# Fitting a minibinder to the helical face of a DUF86 protein

The site on this DUF86 domain-containing protein, from the TACK group of archaea, posed a problem of mixed chemistry. Its helices displayed leucines, isoleucines and valines among serines and charged side chains of both signs. A partner for such a surface has to cover the greasy parts without leaving polar groups stripped of water and unpaired.

Target sequence: MRYSIVLIIESSADLGLYLLRKCFGEEARTYRDVFEKLLRNNVISSETAKGMKSLAFLRNMVVHRYWNVDDEKIYLEAKSNGIQIIEKFIEEVRSHVSKDP

Starting minibinder, 63 residues: MSEEEIKRIAEEVKKEFKEKGFKKLSEALDYMYDVLAKYKDKSEKEIAVRLNVIAELFIENFP

The two are predicted to dock like this:
Amino acid sequence: MRYSIVLIIESSADLGLYLLRKCFGEEARTYRDVFEKLLRNNVISSETAKGMKSLAFLRNMVVHRYWNVDDEKIYLEAKSNGIQIIEKFIEEVRSHVSKDP
Amino acid sequence: MSEEEIKRIAEEVKKEFKEKGFKKLSEALDYMYDVLAKYKDKSEKEIAVRLNVIAELFIENFP
């Protein structure tokens, strides 16, 4: 584990994949797919899905050490907002699961 | 954050999760959100450790 933000992103994506399997009987091959399918199933908003996909890109850049000028800008933006994006993701997932009539 | 502190936090989360005795996924998700809210002003490392342990416990307790 290289960076705390990476672990947070991985934990959030694993939660999302768990929900896809348990609640929708779906699989996902990448973290990006996890968030896309959660959006398609109306678990998370379009804005949250966009934010979480950006964080998945950040995680891939850090894990695989693929950096260039444009990637660095994306990385800095995602890192500065990362906790807020993840908080919104968890809230939307929680709200979806907790919906009672 | 030292390895000893990480171990202590992990054991604290495991103990607290088990003591809560969650019966529903929604209750466990409420806990996860509360932990994030409580610790979001702390270090990213502490948040990461706590969330990682909770995610593992989800898989173990709600297969």

All structures and binding effects described here were computed, and none was measured. Each round mutated the reference, meaning the best design up to that point, and mutation names always refer to the binder.

## Round 1: D30Y

D30Y replaced a small acid in the binder's second helix with a large aromatic. The starting design could not be placed reliably on the target, so the partners of Asp30 were unknown. In terms of predicted binding, the mutation made the binder inferior to the reference, and it was dropped. The variant had no dependable placement either, leaving no contacts to explain the loss.

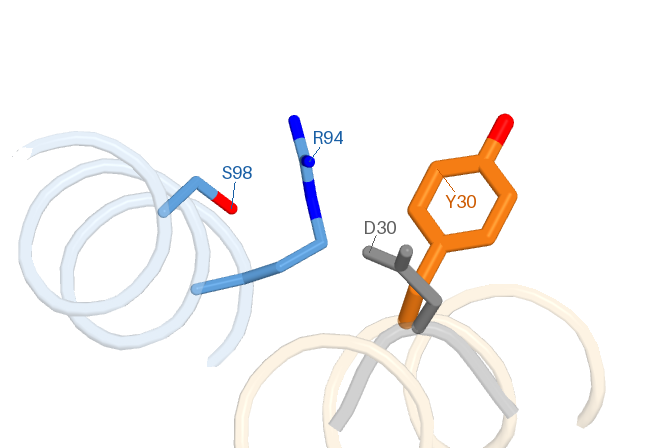
D30Y near target Arg94 and Ser98, with the old side chain in gray, the new one in orange and target residues in blue. Here and below, any dashes link polar atoms that lie close in one sampled model; the description keeps to bonds found in a majority of the models.

## Round 2: E44F

E44F put a hydrophobic ring in the binder's third helix, in place of a glutamate whose contacts were undefined. With it introduced, the computed verdict for binding was essentially no change, and the reference stayed. The docking remained uncertain, which suggested that extra nonpolar surface here was not enough to settle it.

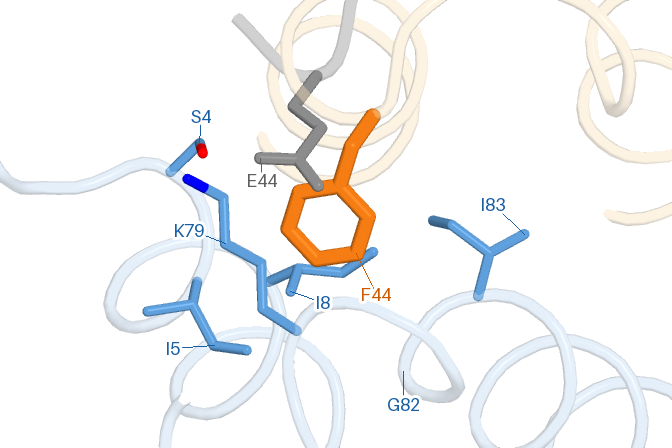
E44F with target Ser4, Ile5, Ile8, Lys79 and Ile83.

## Round 3: A48E and N52M

A48E added size and charge to the third helix, while N52M exchanged a polar amide one turn away for a flexible thioether. Neither original residue had assignable contacts. The predicted outcome was a loss of binding, so both were discarded. Without a trustworthy model of the complex, the loss could not be traced to either mutation.

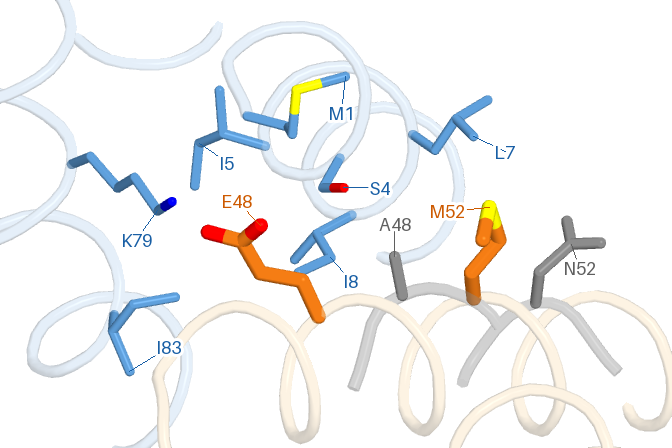
A48E and N52M with target residues including Ser4, Leu7, Ile8 and Ile83.

## Round 4: E44Q

E44Q removed the charge from binder Glu44, still without known partners, while keeping its shape. Swapped into the reference, it did not appreciably alter modelled binding and was not kept. Gln44 could be located against target Ile83, but that contact brought no evident advantage.

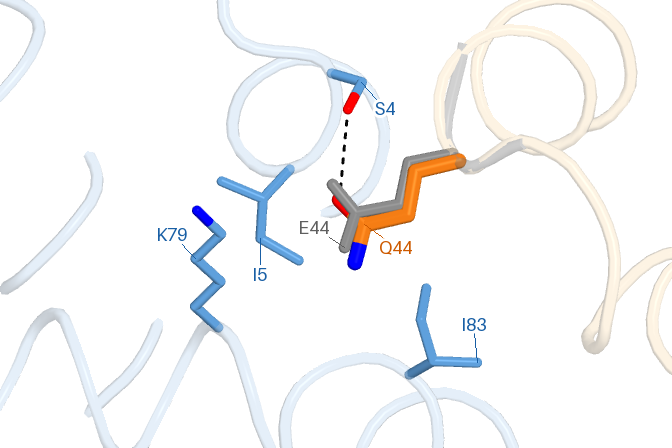
E44Q with target Ser4, Ile5, Lys79 and Ile83.

## Round 5: L29V and L36S

L29V and L36S shortened two leucines of the second helix, neither of which had an established position on the target. The pair left the binder below the reference in expected binding and was rejected. This variant found no reliable orientation. Lost hydrophobic surface or a less stable helix could have been responsible, since valine and serine both favor helices less than leucine does.

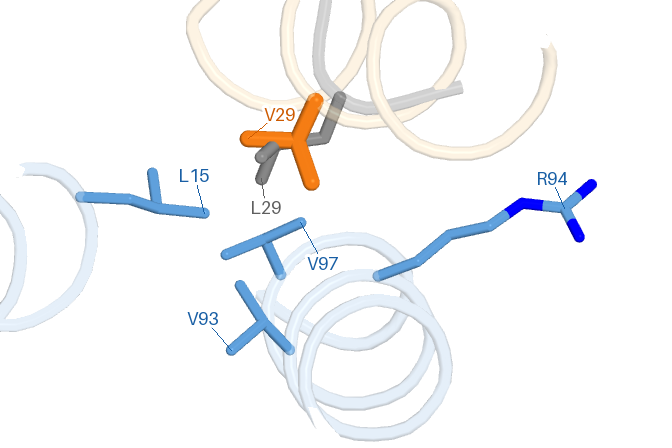
L29V with target Leu15, Val93, Arg94 and Val97.

## Round 6: A55K

A55K replaced a third-helix methyl group, whose surroundings on the target were unresolved, with a long cationic side chain. The computed verdict was a large improvement in binding, and this variant became the reference.

The complex was now well defined, with binder Lys55 resting against target Ser11 and Asp14 and forming a salt bridge to the latter. Lysine probably supplied both the reach and the complementary charge that alanine lacked, helping to fix the helix in one register.

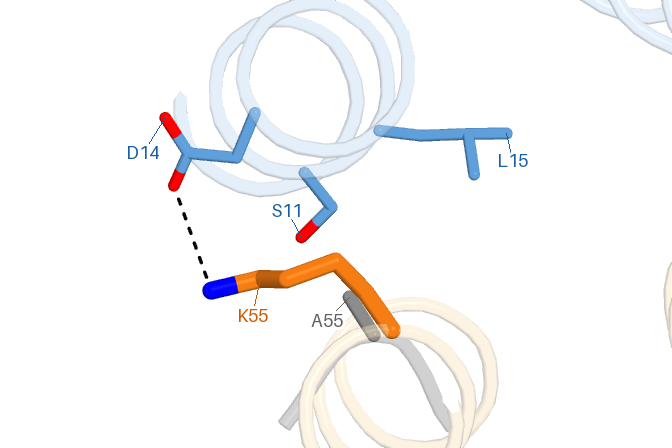
A55K with target Ser11, Asp14 and Leu15.

## Round 7: K45T and A48L

K45T changed a lysine that only grazed target Ser4, and A48L enlarged an alanine nestled against target Ser4, Leu7 and Ile8. The predicted outcome was a large loss of binding, and the reference was retained. The binder no longer docked convincingly. Leucine may have been too big for a spot where the helices approached closely, although the threonine could also have contributed.

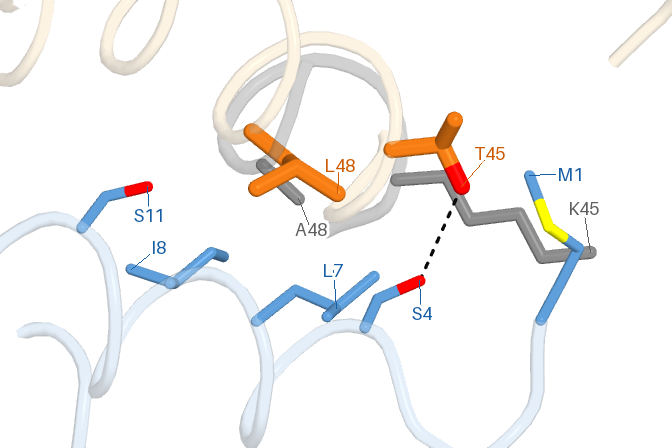
A48L and K45T with target Met1, Ser4, Leu7, Ile8 and Ser11.

## Round 8: A37L and K45A

A37L extended a second-helix alanine that just reached target Glu87, and K45A trimmed the lysine at the fringe of target Ser4. Together they boosted modelled binding, and both were carried forward.

Binder Leu37 now lay against target Glu87, while binder Tyr33 lost its contact with that residue. Ala45 remained marginal to target Ser4. Better coverage of the glutamate's methylenes was one plausible benefit and alanine's strong helix preference another, but neither mutation was tested alone.

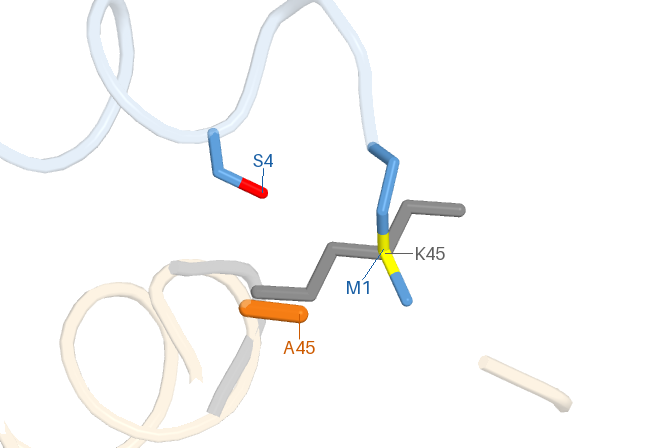
K45A with target Met1 and Ser4.

## Round 9: E44F

E44F was tried again, now in a reference where binder Glu44 leaned on target Lys79 and Ile83. It made the binder inferior in predicted binding and was set aside.

The ring kept both neighbors and added target Ile5 and Ile8, so a wider footprint did not mean a better design. Losing a negative charge near target Lys79 may have mattered once the binder had a settled position. That would fit the neutral results of rounds 2 and 4, though no salt bridge was seen there.

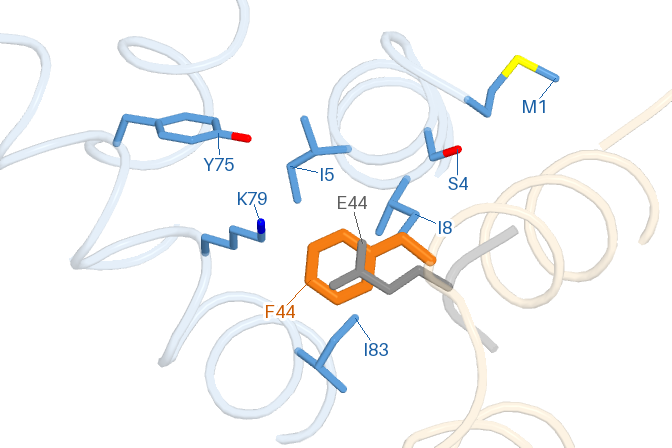
E44F with target residues including Ile5, Ile8, Lys79 and Ile83.

## Round 10: D30G and L36F

D30G deleted the side chain that salt-bridged to target Arg94, and L36F enlarged a leucine seated on target Ile86, Glu87 and Ile90. With both introduced, the computed verdict was no real change in binding, and neither was adopted.

Gly30 hardly reached the arginine, whereas Phe36 added target Ile83. Binder Ser26, Lys40 and Phe58 gained packing against target Ser98, Glu87 and Tyr18, respectively, and binder Lys55 lost its contact with target Ser11. These scattered gains may have offset the missing salt bridge.

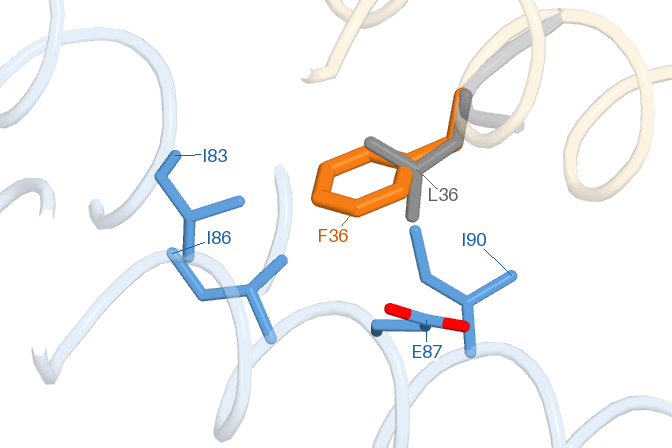
L36F with target Ile83, Ile86, Glu87 and Ile90.

## Round 11: L51F

L51F enlarged a third-helix leucine that made only glancing contact with target Ile8, Ser11 and Ile90. The expected outcome was about the same binding, so the leucine stayed.

Phe51 pressed more fully on both isoleucines. However, binder Asn52 lost its contact with target Leu7 and its hydrogen bond to target Ser11, and binder Lys55 lost its close packing against target Asp14. The ring apparently improved its own fit at its neighbors' expense.

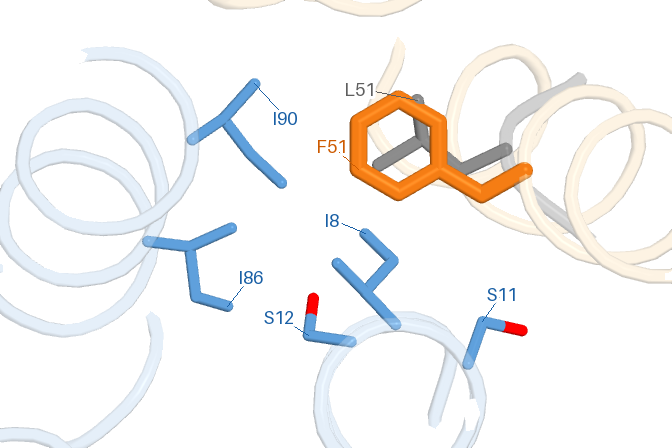
L51F with target Ile8, Ser11, Ser12, Ile86 and Ile90.

## Round 12: K40Q

K40Q neutralized a second-helix lysine that formed a salt bridge with target Glu87. Swapped into the reference, it severely impaired predicted binding and was rejected.

Gln40 merely brushed target Ile83 and Glu87, and binder Leu37 lost its hold on that glutamate too. An amide can donate hydrogen bonds but cannot balance a carboxylate's charge, so the ion pair had probably been securing this end of the helix.

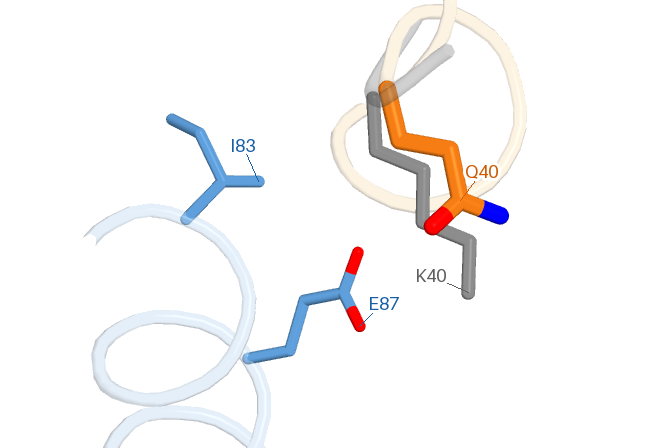
K40Q with target Ile83 and Glu87.

## Round 13: D30M

D30M placed a long nonpolar side chain where binder Asp30 had paired with target Arg94. In modelled binding, the variant was far inferior to the reference and went no further.

Its position on the target became uncertain. Loss of the salt bridge was a likely contributor, yet glycine had been tolerated alongside L36F. Since tyrosine also did poorly here, uncharged bulk may have added a penalty of its own.

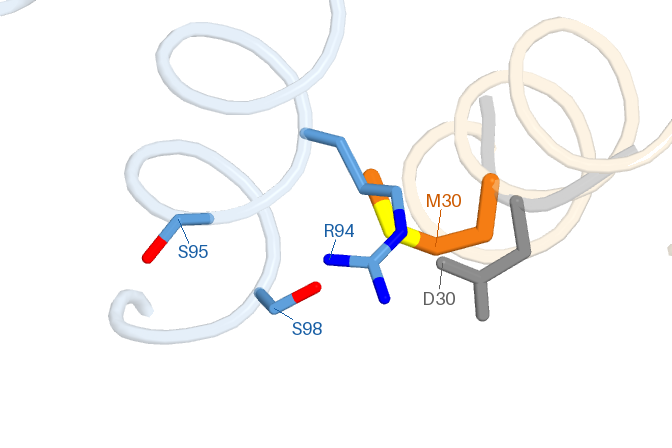
D30M laid onto the earlier design's pose, with target Arg94, Ser95 and Ser98.

## Round 14: L37K and K40A

L37K and K40A in effect moved a positive charge one turn along the second helix. Beforehand, binder Leu37 had covered target Glu87 and binder Lys40 had paired with its charge. The computed verdict was impaired binding, and the reference stood.

Lys37 only skimmed the glutamate, and Ala40 scarcely met target Ile83 and Glu87. No replacement salt bridge appeared, suggesting that the charge needed a particular geometry, although removing the leucine may also have cost something.

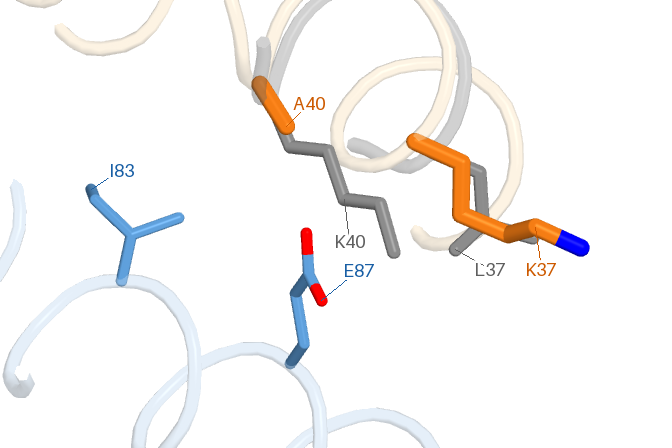
K40A and L37K with target Ile83 and Glu87.

## Round 15: M1L

M1L changed the binder's first residue, which sat in a loop and had no persistent contact with the target. The predicted outcome was a loss of binding, so methionine was kept. Leu1 made no lasting contact either, and the interface offered no explanation.

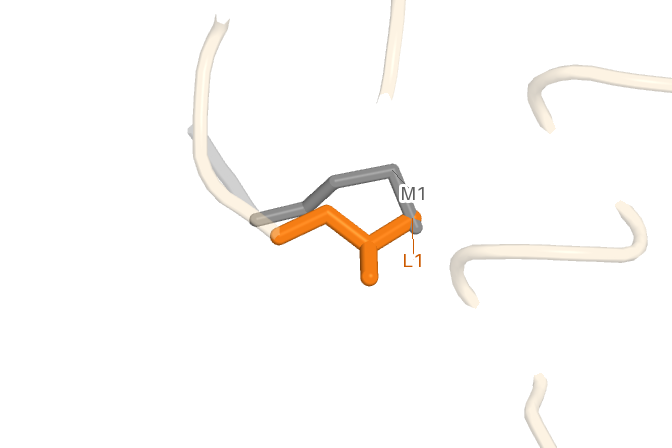
M1L, with no target residue close enough to be drawn.

## Round 16: F58I

F58I exchanged a third-helix aromatic ring, which lay against target Leu15, for a smaller branched side chain. Placed in the reference, it boosted computed binding and was kept. Ile58 contacted target Tyr18 instead of Leu15. A compact hydrophobe perhaps fitted more comfortably beside the tyrosine ring, though the switch of partners alone did not establish why.

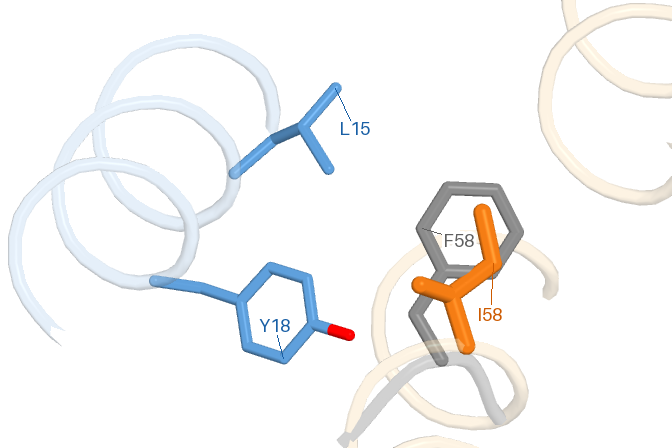
F58I with target Leu15 and Tyr18.

## The best design and what the target wanted

The round 16 variant was the best overall. It carried A37L, K45A, A55K and F58I, had a confidently modelled interface, and ranked far above the start in predicted binding.

Final sequence: MSEEEIKRIAEEVKKEFKEKGFKKLSEALDYMYDVLLKYKDKSEAEIAVRLNVIKELIIENFP

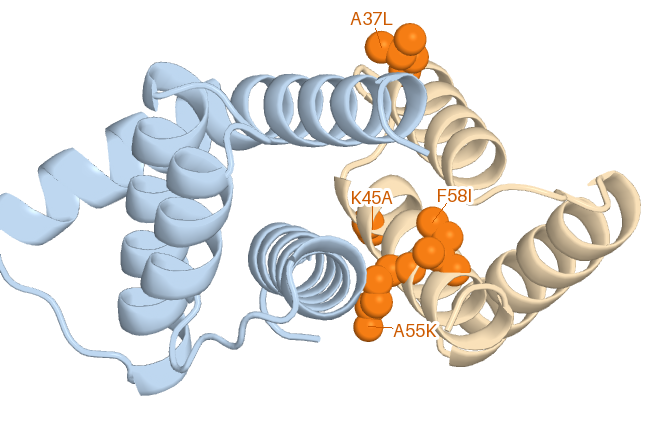
The final complex, with the target in pale blue, the binder in pale orange and side chains that differ from the start as orange spheres.

The predictions favored two helices presenting a hydrophobic strip flanked by matched charges. On the binder's second helix, Leu25, Leu29, Met32, Tyr33 and Leu36 covered a surface that included target Leu15, Ile86, Ile90, Val93 and Val97. On the third, binder Ile47 and Ala48 met target Ile8, binder Asn52 hydrogen-bonded to target Ser11, and binder Ile58 and Ile59 lay against target Tyr18. The binder's last two residues added backbone hydrogen bonds to target Tyr18 and Lys22.

The clearest modelled preferences were for three salt bridges: binder Lys55 to target Asp14, binder Lys40 to target Glu87, and binder Asp30 to target Arg94. Isoleucine was favored over phenylalanine at binder position 58. Paired mutations pointed more tentatively to leucine at 37 with alanine at 45, and to a small residue at 48.

The predictions argued against neutralizing or relocating the binder's charge at 40 and against bulky uncharged residues at 30. They also gave no reason to add aromatic rings simply to touch more of the target, since phenylalanine at binder position 44 or 51 made fuller contact without improving expected binding.